# Reshaping an antibody interface with the SBT3.1 inhibitor domain

The target is the Inhibitor I9 domain of subtilisin-like protease SBT3.1 from Arabidopsis thaliana.

Target sequence: VYIFYLGERKHDDPNLVTQSHLEILKSVLGSEEATNKSMVYSYHHGFSGFAAKLKPAEAEKLKKHPEVIILLENRK

Starting antibody Fv: VH: EVQLVQSGAEVKKPGSSVKVSCKASGGIFRLFAISWVRQAPGQGLEWMGVIDLLKGYTDYAQKFQGRVTITADESTSTAYMELSSLRSEDTAVYYCARGTEDSPRGSFAYWGQGTLVTVSS VL: NFMLTQPHSVSESPGKTVTISCTRSSGSIGSSKVQWYQQRPGSAPTTVIYRNNKRPSGVPDRFSGSIDSSSNSASLTISGLKTEDEADYYCQSYDSSTAEFVFGGGTKLTVL

Predicted structure:
């Protein structure tokens, strides 16, 4: 499980914040089904970030995504 | 405030290489990705590649893969772009660009003044 | 990978409103943020919109950006057109499948 920090929230509505995380994750995984199975948690209180179950290669692509500030944690 | 200052214009022969520098001031150098973008005369903008010291990677557009090398020197807050095997179609203005604190990697908020590279025989 | 398609040129009279479109050819426009750059002849580009709809400090509020998921496009809207707005405008986004930034082909805005 990998945790990605995206900085401060860009929406007050937590559903919009979570939707933005799903769009970022989908941009790497390619399908809504894969995205839903991969998403572990969407952080939308205080800061923006998400945790996902990913292969190492997928995590490296997400690390490069412009919206990702940094990979915070790599948990198995 | 934030400034990106590039090295001066260059005239090059086909088959040679050019190395353009981009000295950044304002902010902590490693926190921002530095991209290189070129523009041929009368043409649009073309992204060449990026260096991201914080995330620890360098990537290149596939078009330039194998000919472009982007590096940085943290001690001088300077990024470099080197393009090899130059051809006449590489004649262009070369820009470096950086994001903001709000968008440090996704946008090109600050641009260098541009470096004209002319490739002629 | 995808392309960003812009009209080659648009024109409008001072004081009026113009909208410049930026259509993404494949994948969702919403998967990445869209930026807009203004470039006057002989000058480096400057940012007028970033992250879809945000204005940098110093950019007038008559510049606005929007996203339309149904047409898979972004738009730059300039109201109250001034002659100083005459420039080339580029949209830009990110392709996460190739890890490349993508620019639109550019739009020449003429203010008559």
């Amino acid at each position: 499980v990998y945790i990605f920090y995206l900085g401060e929230r860009k929406h007050d509505d937590p559903n919009l914040v979570t939707q933005s995380h799903l769009e970022i994750l989908k941009s790497v995984l390619g399908s809504e089904e894969a995205t839903n199975k991969s998403m572990v948690y969407s952080y939308h209180h205080g800061f923006s970030g998400f945790a996902a179950k990913l292969k190492p290669a997928e995590a490296e692509k997400l690390k490069k995504h412009p919206e990702v500030i940094i990979l915070l944690e790599n948990r198995k | 405030e934030v400034q990106l200052v590039q090295s001066g214009a260059e005239v090059k022969k086909p088959g040679s290489s050019v190395k353009v520098s981009c000295k950044a001031s304002g902010g902590i150098f490693r926190l921002f990705a530095i991209s290189w973008v070129r523009q041929a005369p009368g043409q649009g903008l073309e992204w060449m590649g990026v260096i991201d010291l914080l995330k620890g990677y360098t990537d290149y557009a596939q078009k330039f893969q194998g000919r472009v090398t982007i590096t940085a020197d943290e001690s001088t807050s300077t990024a470099y772009m080197e393009l090899s095997s130059l051809r006449s179609e590489d004649t262009a203005v070369y820009y470096c660009a950086r994001g903001t604190e709000d968008s440090p990697r996704g946008s090109f908020a600050y641009w260098g003044q541009g470096t004209l590279v002319t490739v002629s025989s | 990978n995808f392309m960003l398609t812009q009209p080659h040129s648009v024109s409008e009279s001072p004081g009026k409103t113009v909208t410049i479109s930026c259509t993404r050819s494949s994948g969702s426009i919403g998967s990445s943020k869209v930026q807009w750059y203004q470039q006057r002849p002989g000058s480096a580009p400057t940012t007028v919109i970033y992250r879809n709809n945000k204005r940098p400090s110093g950019v007038p509020d008559r510049f606005s950006g929007s996203i339309d998921s149904s047409s898979n496009s972004a738009s730059l809207t300039i109201s109250g057109l001034k002659t100083e707005d005459e420039a080339d405008y580029y949209c830009q986004s990110y392709d996460s499948s190739t890890a490349e930034f993508v620019f639109g082909g550019g739009t020449k805005l003429t203010v008559l």

All structures and binding effects described here are computed, not measured.

## CDR-H3 and the surrounding loops

The first trial, H:G106K, is classed as affinity-reducing in the prediction. (H: and L: mark the binder's heavy and light chains, target residues have no prefix, and each chain is numbered sequentially.) The CDR-H3 glycine only grazes P66, and with lysine the complex cannot be modelled confidently. A long, positive side chain may be hard to accommodate here. The starting design remains the reference, the best design so far, on which each trial builds.

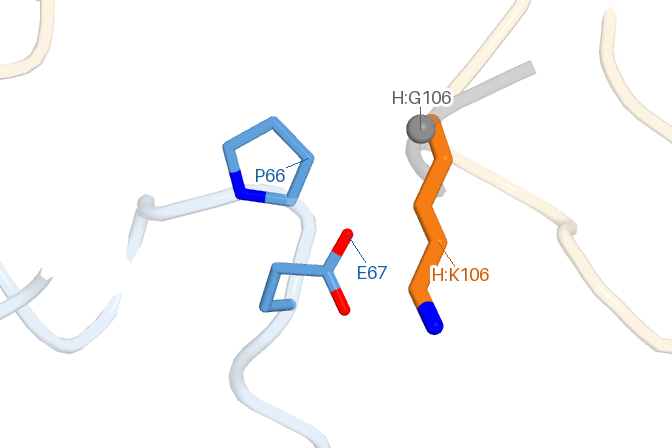
H:G106K near P66 and E67, with the old side chain gray, the new one orange and target residues blue. Each close-up shows one of several predicted models, with close polar atoms joined by dashes; the text follows the consensus of the predictions, so the two can differ.

What happens with H:L54N/H:D59E/L:S96D is that predicted binding goes down. In the reference, H:L54 brushes I69, H:D59 forms a salt bridge with K64, and L:S96 hydrogen-bonds to S27. Lengthening the acid or charging the serine site could disturb these polar pairings, but the variant has no reliable pose and no single substitution can be blamed.

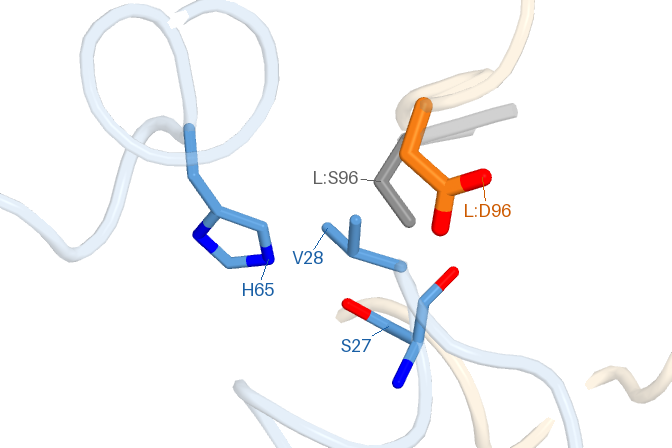
L:S96D beside target S27, V28 and H65.

For L:R51H, the computed verdict is neutral for binding. The CDR-L2 arginine forms a salt bridge with E67 but also lies against the like-charged K10. Histidine makes no lasting target contact, and the backbone hydrogen bond from L:S31 to H65 disappears too. Losing an attraction and a repulsion together may roughly balance out.

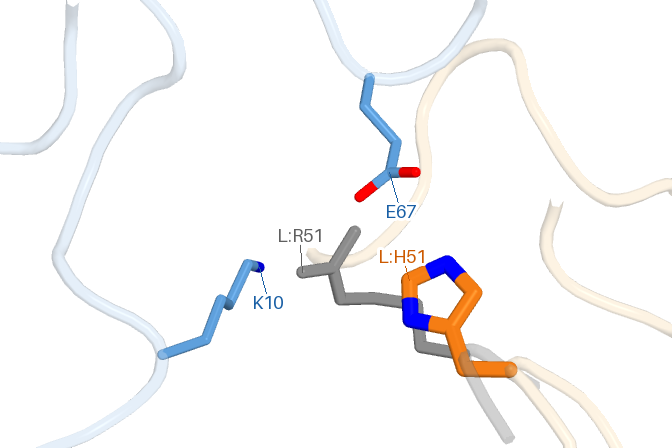
L:R51H with target K10 and E67.

In summary, H:G106W/L:R51Y/L:A99T is predicted to be a neutral change. Tryptophan lies along H65, P66 and E67, tyrosine meets K10 and E67, and both hydrogen-bond to E67. Threonine reaches K61 and K64. These gains may be offset by losses: the arginine's salt bridge, the L:S31 bond to H65, and the packing of H:D59 against K64 and L:K33 against E67.

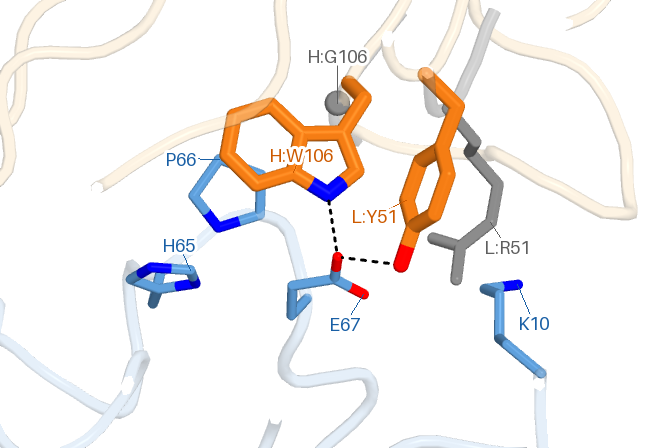
L:R51Y and H:G106W with target K10, H65, P66 and E67.

With H:G106E/L:G30S/L:S96D, the binder is expected to rank below the reference. Two glycines that skim P66 and E23 gain side chains, the serine bonded to S27 becomes an acid, and no dependable pose emerges. Added negative charge may sit poorly near E23 and E67. L:S96D has now appeared in two setbacks, though never alone.

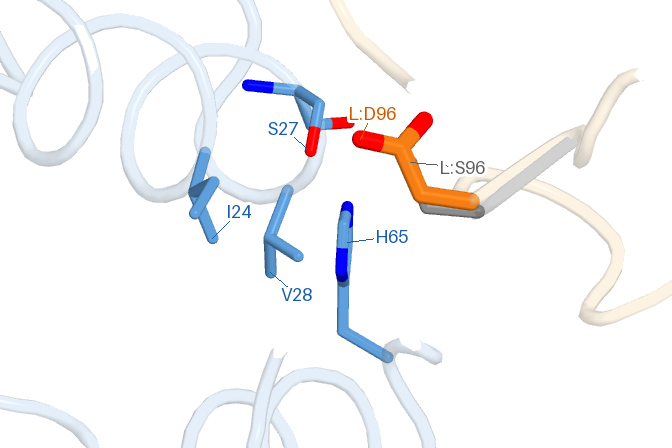
L:S96D, laid onto the earlier design's pose, near target I24, S27, V28 and H65.

## CDR-L1 and the helix around E23

If the binder is given L:G30I, it is predicted to bind about as before. Isoleucine turns a glancing contact with E23 into real packing, but that alone appears to add little. The starting design is still the reference.

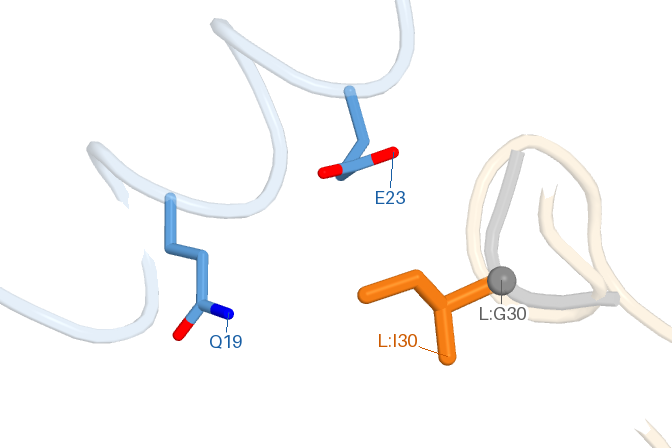
L:G30I beside target Q19 and E23.

The variant L:G30I/L:S31Q/L:K33A is classed as strongly affinity-enhancing in the prediction and becomes the reference. The same isoleucine now rests against H11, Q19, S20 and E23, while its backbone hydrogen-bonds to K10. Glutamine trades serine's contact with S27 for E23 and I24, keeps the backbone bond to H65 and adds a side-chain bond to it. At L:33, a backbone hydrogen bond to E67 replaces lysine's packing.

The neighbors shift too. L:S28 meets E23, L:R51 leaves K10 and E67 for the backbone of E8, and L:K54 forms a salt bridge with E8. The substitutions together seem to reseat the light chain, perhaps because the smaller alanine lets the loop approach more closely.

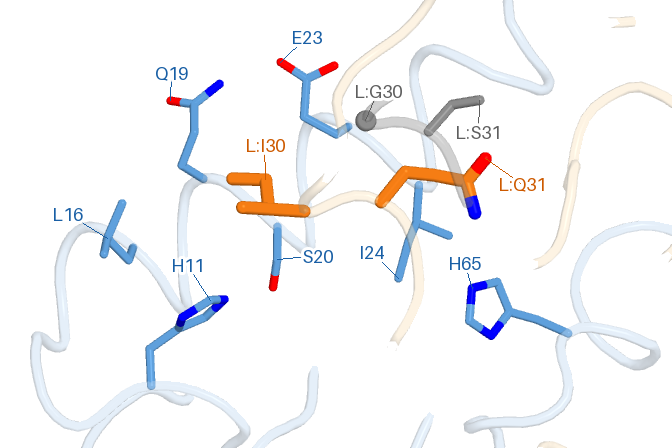
L:S31Q and L:G30I with target H11, L16, Q19, S20, E23, I24 and H65.

## Contacts around K64, H65 and P66

With L:Y94Q, predicted binding goes sharply down. The CDR-L3 tyrosine lies against H65 and P66 and hydrogen-bonds to the backbone of K64. Glutamine leaves no trustworthy pose. It can form hydrogen bonds, but presumably lacks the reach and flat surface to do both jobs.

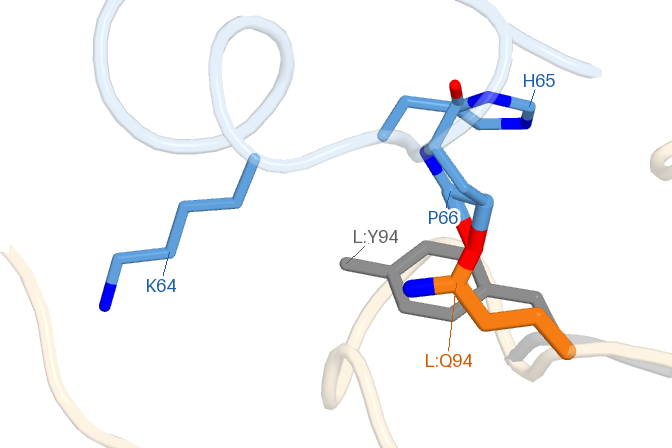
L:Y94Q with target K64, H65 and P66.

The computed verdict on L:Q31N is destabilizing for binding. Asparagine, one methylene shorter, retains the contacts with E23, I24 and H65 and even adds hydrogen bonds to S27 and the E23 backbone. Nearby, L:S97 loses its packing against S27. The contacts do not clearly explain the decline, but they show that extra hydrogen bonds need not improve a design.

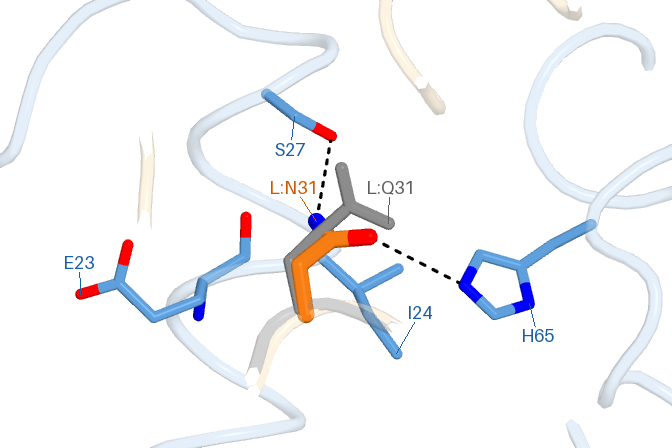
L:Q31N among target E23, I24, S27 and H65.

Taken together, H:G106Y/L:R51Q/L:N52Q is a predicted setback. Tyrosine covers K10, P66 and E67, L:Q51 gives up the E8 backbone bond to lie against K10, and L:Q52 bonds to the K10 backbone. Meanwhile L:I30 loses its bond to K10, and L:S97 its packing against S27. Once again, a combination with an aromatic at H:106 adds contacts without a net benefit.

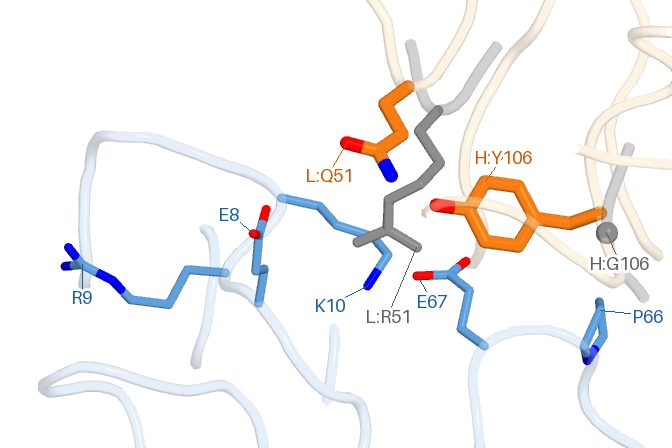
L:R51Q and H:G106Y with target E8, R9, K10, P66 and E67.

With H:Y57K, the binder is expected to rank far below the reference. The CDR-H2 tyrosine rests against K64, whereas the lysine variant cannot be placed with confidence. An aromatic ring suits the long hydrocarbon stem of K64, and a second lysine probably removes that surface while introducing repulsion.

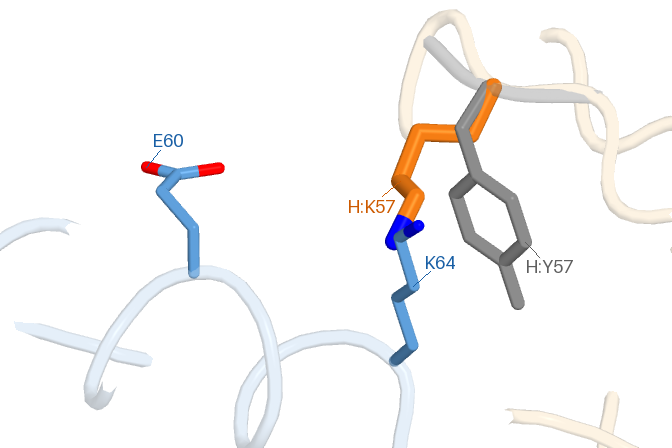
H:Y57K, laid onto the earlier design's pose, near target E60 and K64.

## CDR-L3 and CDR-L1 near S27

Given L:S96A, the binder is predicted to bind better, and this variant becomes the reference. In the reseated interface, serine no longer hydrogen-bonds to S27 and only skirts S27, V28, K61 and H65. Alanine does the same, so the contacts do not explain the gain. Removing a hydroxyl with no partner may lower the cost of shedding water, which would also fit the setbacks involving aspartate here.

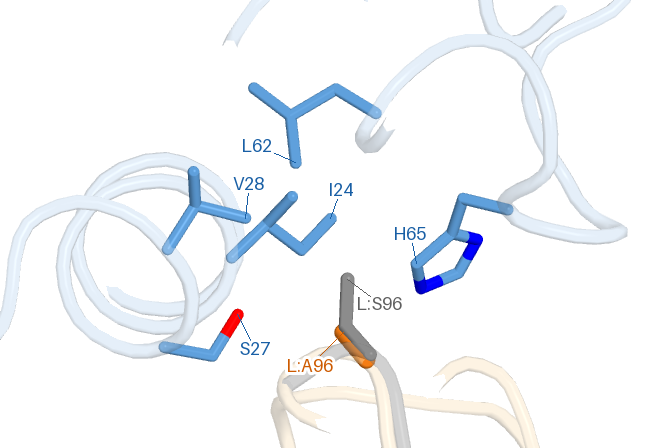
L:S96A near target I24, S27, V28, L62 and H65.

The prediction classes L:Q31Y/L:A33W/L:S97K as strongly affinity-reducing. Tyrosine shifts toward Q19 and S20, abandoning I24 and the backbone bond to H65. Tryptophan touches E8, K10 and E67 but loses alanine's backbone bond to E67, and lysine loses serine's backbone bond to K61. The bulkier side chains may prevent close backbone approach, and a new salt bridge from L:R51 to E8 does not compensate.

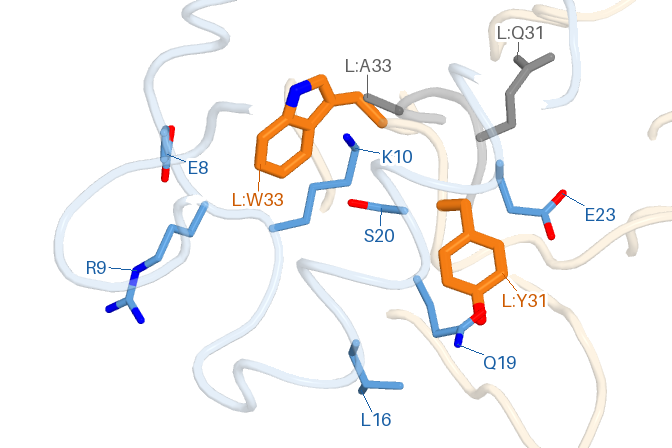
L:Q31Y and L:A33W with target E8, R9, K10, L16, Q19, S20 and E23.

When L:Q31N is tried on the reference carrying L:A96, predicted binding goes down steeply. Asparagine again retains E23, I24 and H65 and bonds to the E23 backbone, while L:S97 again loses its packing against S27. The repeated loss hints that glutamine's length helps position the adjoining loop, although so small a contact change hardly explains the size of the drop.

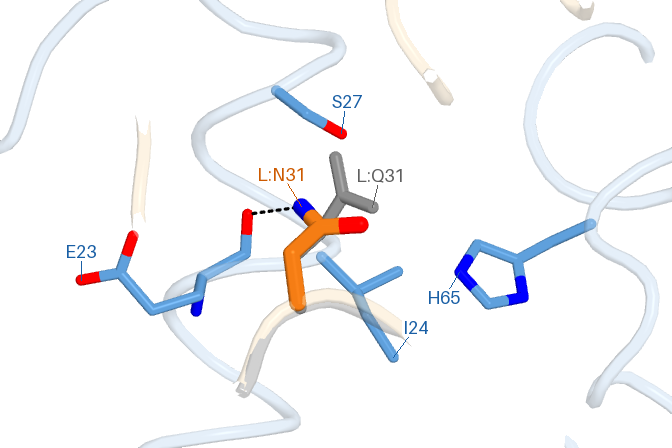
L:Q31N beside target E23, I24, S27 and H65.

For L:I30G/L:Q31S/L:A33Y, the computed verdict is strongly destabilizing for binding. The restored glycine and serine scarcely reach the helix, and tyrosine leans on E67 without the backbone bond. L:R51 returns to E67 and the like-charged K10, and L:K54 loses its salt bridge with E8. The light chain appears to slip back toward its starting arrangement.

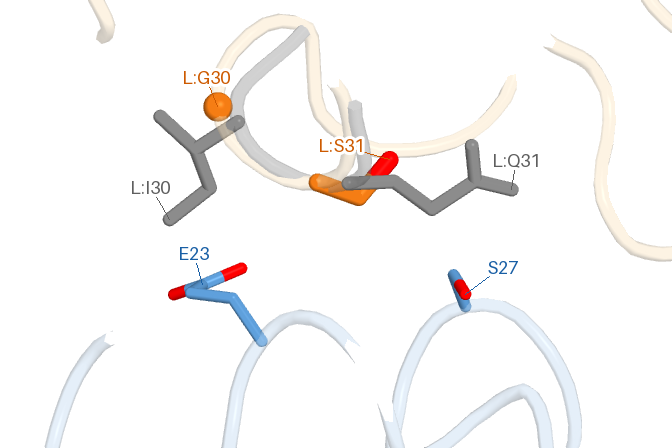
L:Q31S and L:I30G near target E23 and S27, with the old binder laid onto the new pose.

On its own, L:I30G amounts to a large predicted setback. The backbone bond to K10 and the packing against Q19, S20 and E23 disappear. L:S28 and L:Q31 also lose their hold on the helix, and L:R51 returns to E67. Isoleucine thus matters greatly here despite being neutral in the starting design, which suggests that its value depends on its neighbors.

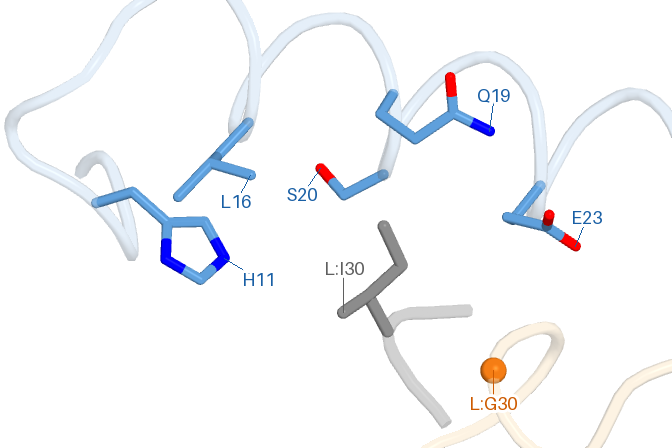
L:I30G with target H11, L16, Q19, S20 and E23.

## The target loops around E8 and H65

With L:R51H, the binder is now expected to rank above the reference, and it takes over that role. Arginine bonds to the E8 backbone, while histidine both hydrogen-bonds to E8 and lies against K10. L:I30 loses its bond to K10, but L:N52 gains one to that residue's backbone, L:K54 settles against E8, and framework residue L:I67 meets H11. This substitution is neutral in the starting design, so the reseated light chain probably brings the shorter side chain within reach.

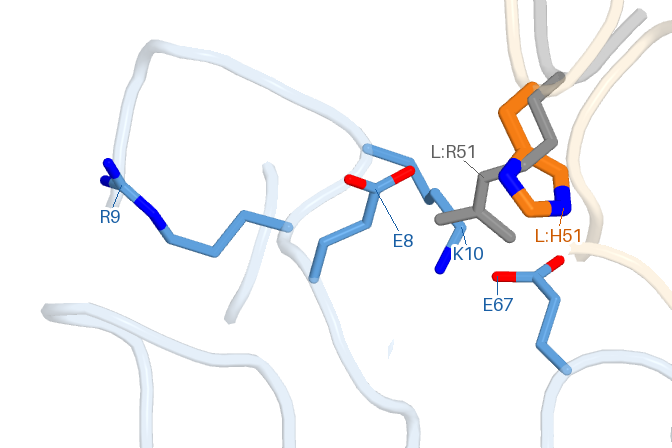
L:R51H with target E8, R9, K10 and E67.

If the binder is given H:Y57G/L:S32D/L:Y94H, it is predicted to bind far worse. In the reference, both tyrosines hydrogen-bond to the K64 backbone and between them cover K64, H65 and P66, while L:S32 bonds to H65. The variant yields no credible pose. The three effects cannot be separated, but the result agrees with the single substitutions at each tyrosine.

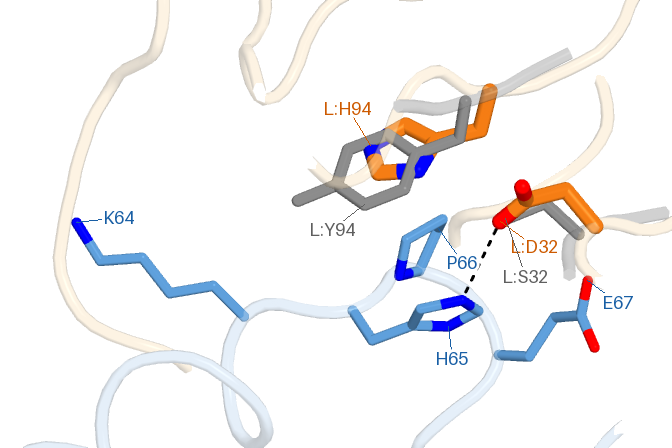
L:S32D and L:Y94H with target K64, H65, P66 and E67.

## The whole interface

The best design carries L:G30I/L:S31Q/L:K33A/L:R51H/L:S96A with an unchanged heavy chain. It has a confidently modelled interface and is predicted to bind far better than the start.

Final sequences: VH: EVQLVQSGAEVKKPGSSVKVSCKASGGIFRLFAISWVRQAPGQGLEWMGVIDLLKGYTDYAQKFQGRVTITADESTSTAYMELSSLRSEDTAVYYCARGTEDSPRGSFAYWGQGTLVTVSS VL: NFMLTQPHSVSESPGKTVTISCTRSSGSIIQSAVQWYQQRPGSAPTTVIYHNNKRPSGVPDRFSGSIDSSSNSASLTISGLKTEDEADYYCQSYDASTAEFVFGGGTKLTVL

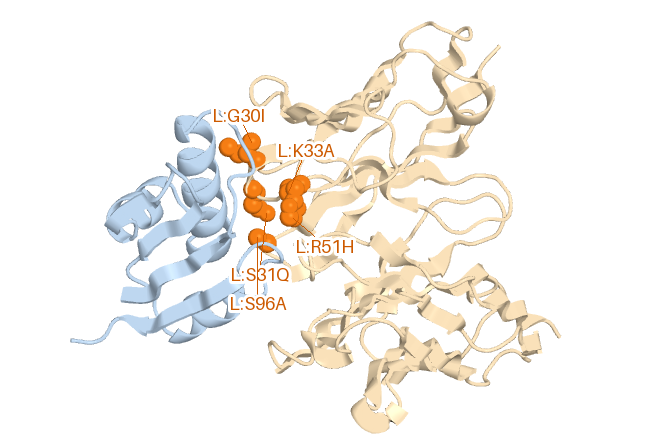
The final complex, with the target pale blue, the binder pale orange and side chains that differ from the start as orange spheres.

Against the target's K64 to P66 stretch, the predictions favor tyrosines at H:57 and L:94, each supplying a ring for packing and a hydroxyl for the target backbone. Supporting contacts come from H:K55, which bonds to the backbones of K63, H65 and V68, and from H:D59, which pairs with K64.

Along the helix around E23, they favor hydrophobic isoleucine at L:30 and glutamine at L:31, combined with a small alanine at L:33. With that set in place, compact histidine at L:51 suits E8 and K10, and alanine is preferred to serine at L:96.

The predictions disfavor replacing either tyrosine, shortening L:I30 or L:Q31, and placing lysine at H:106. Aspartate at L:96 and large aromatics at L:31 or L:33 also look worth avoiding, though that evidence comes only from combined substitutions.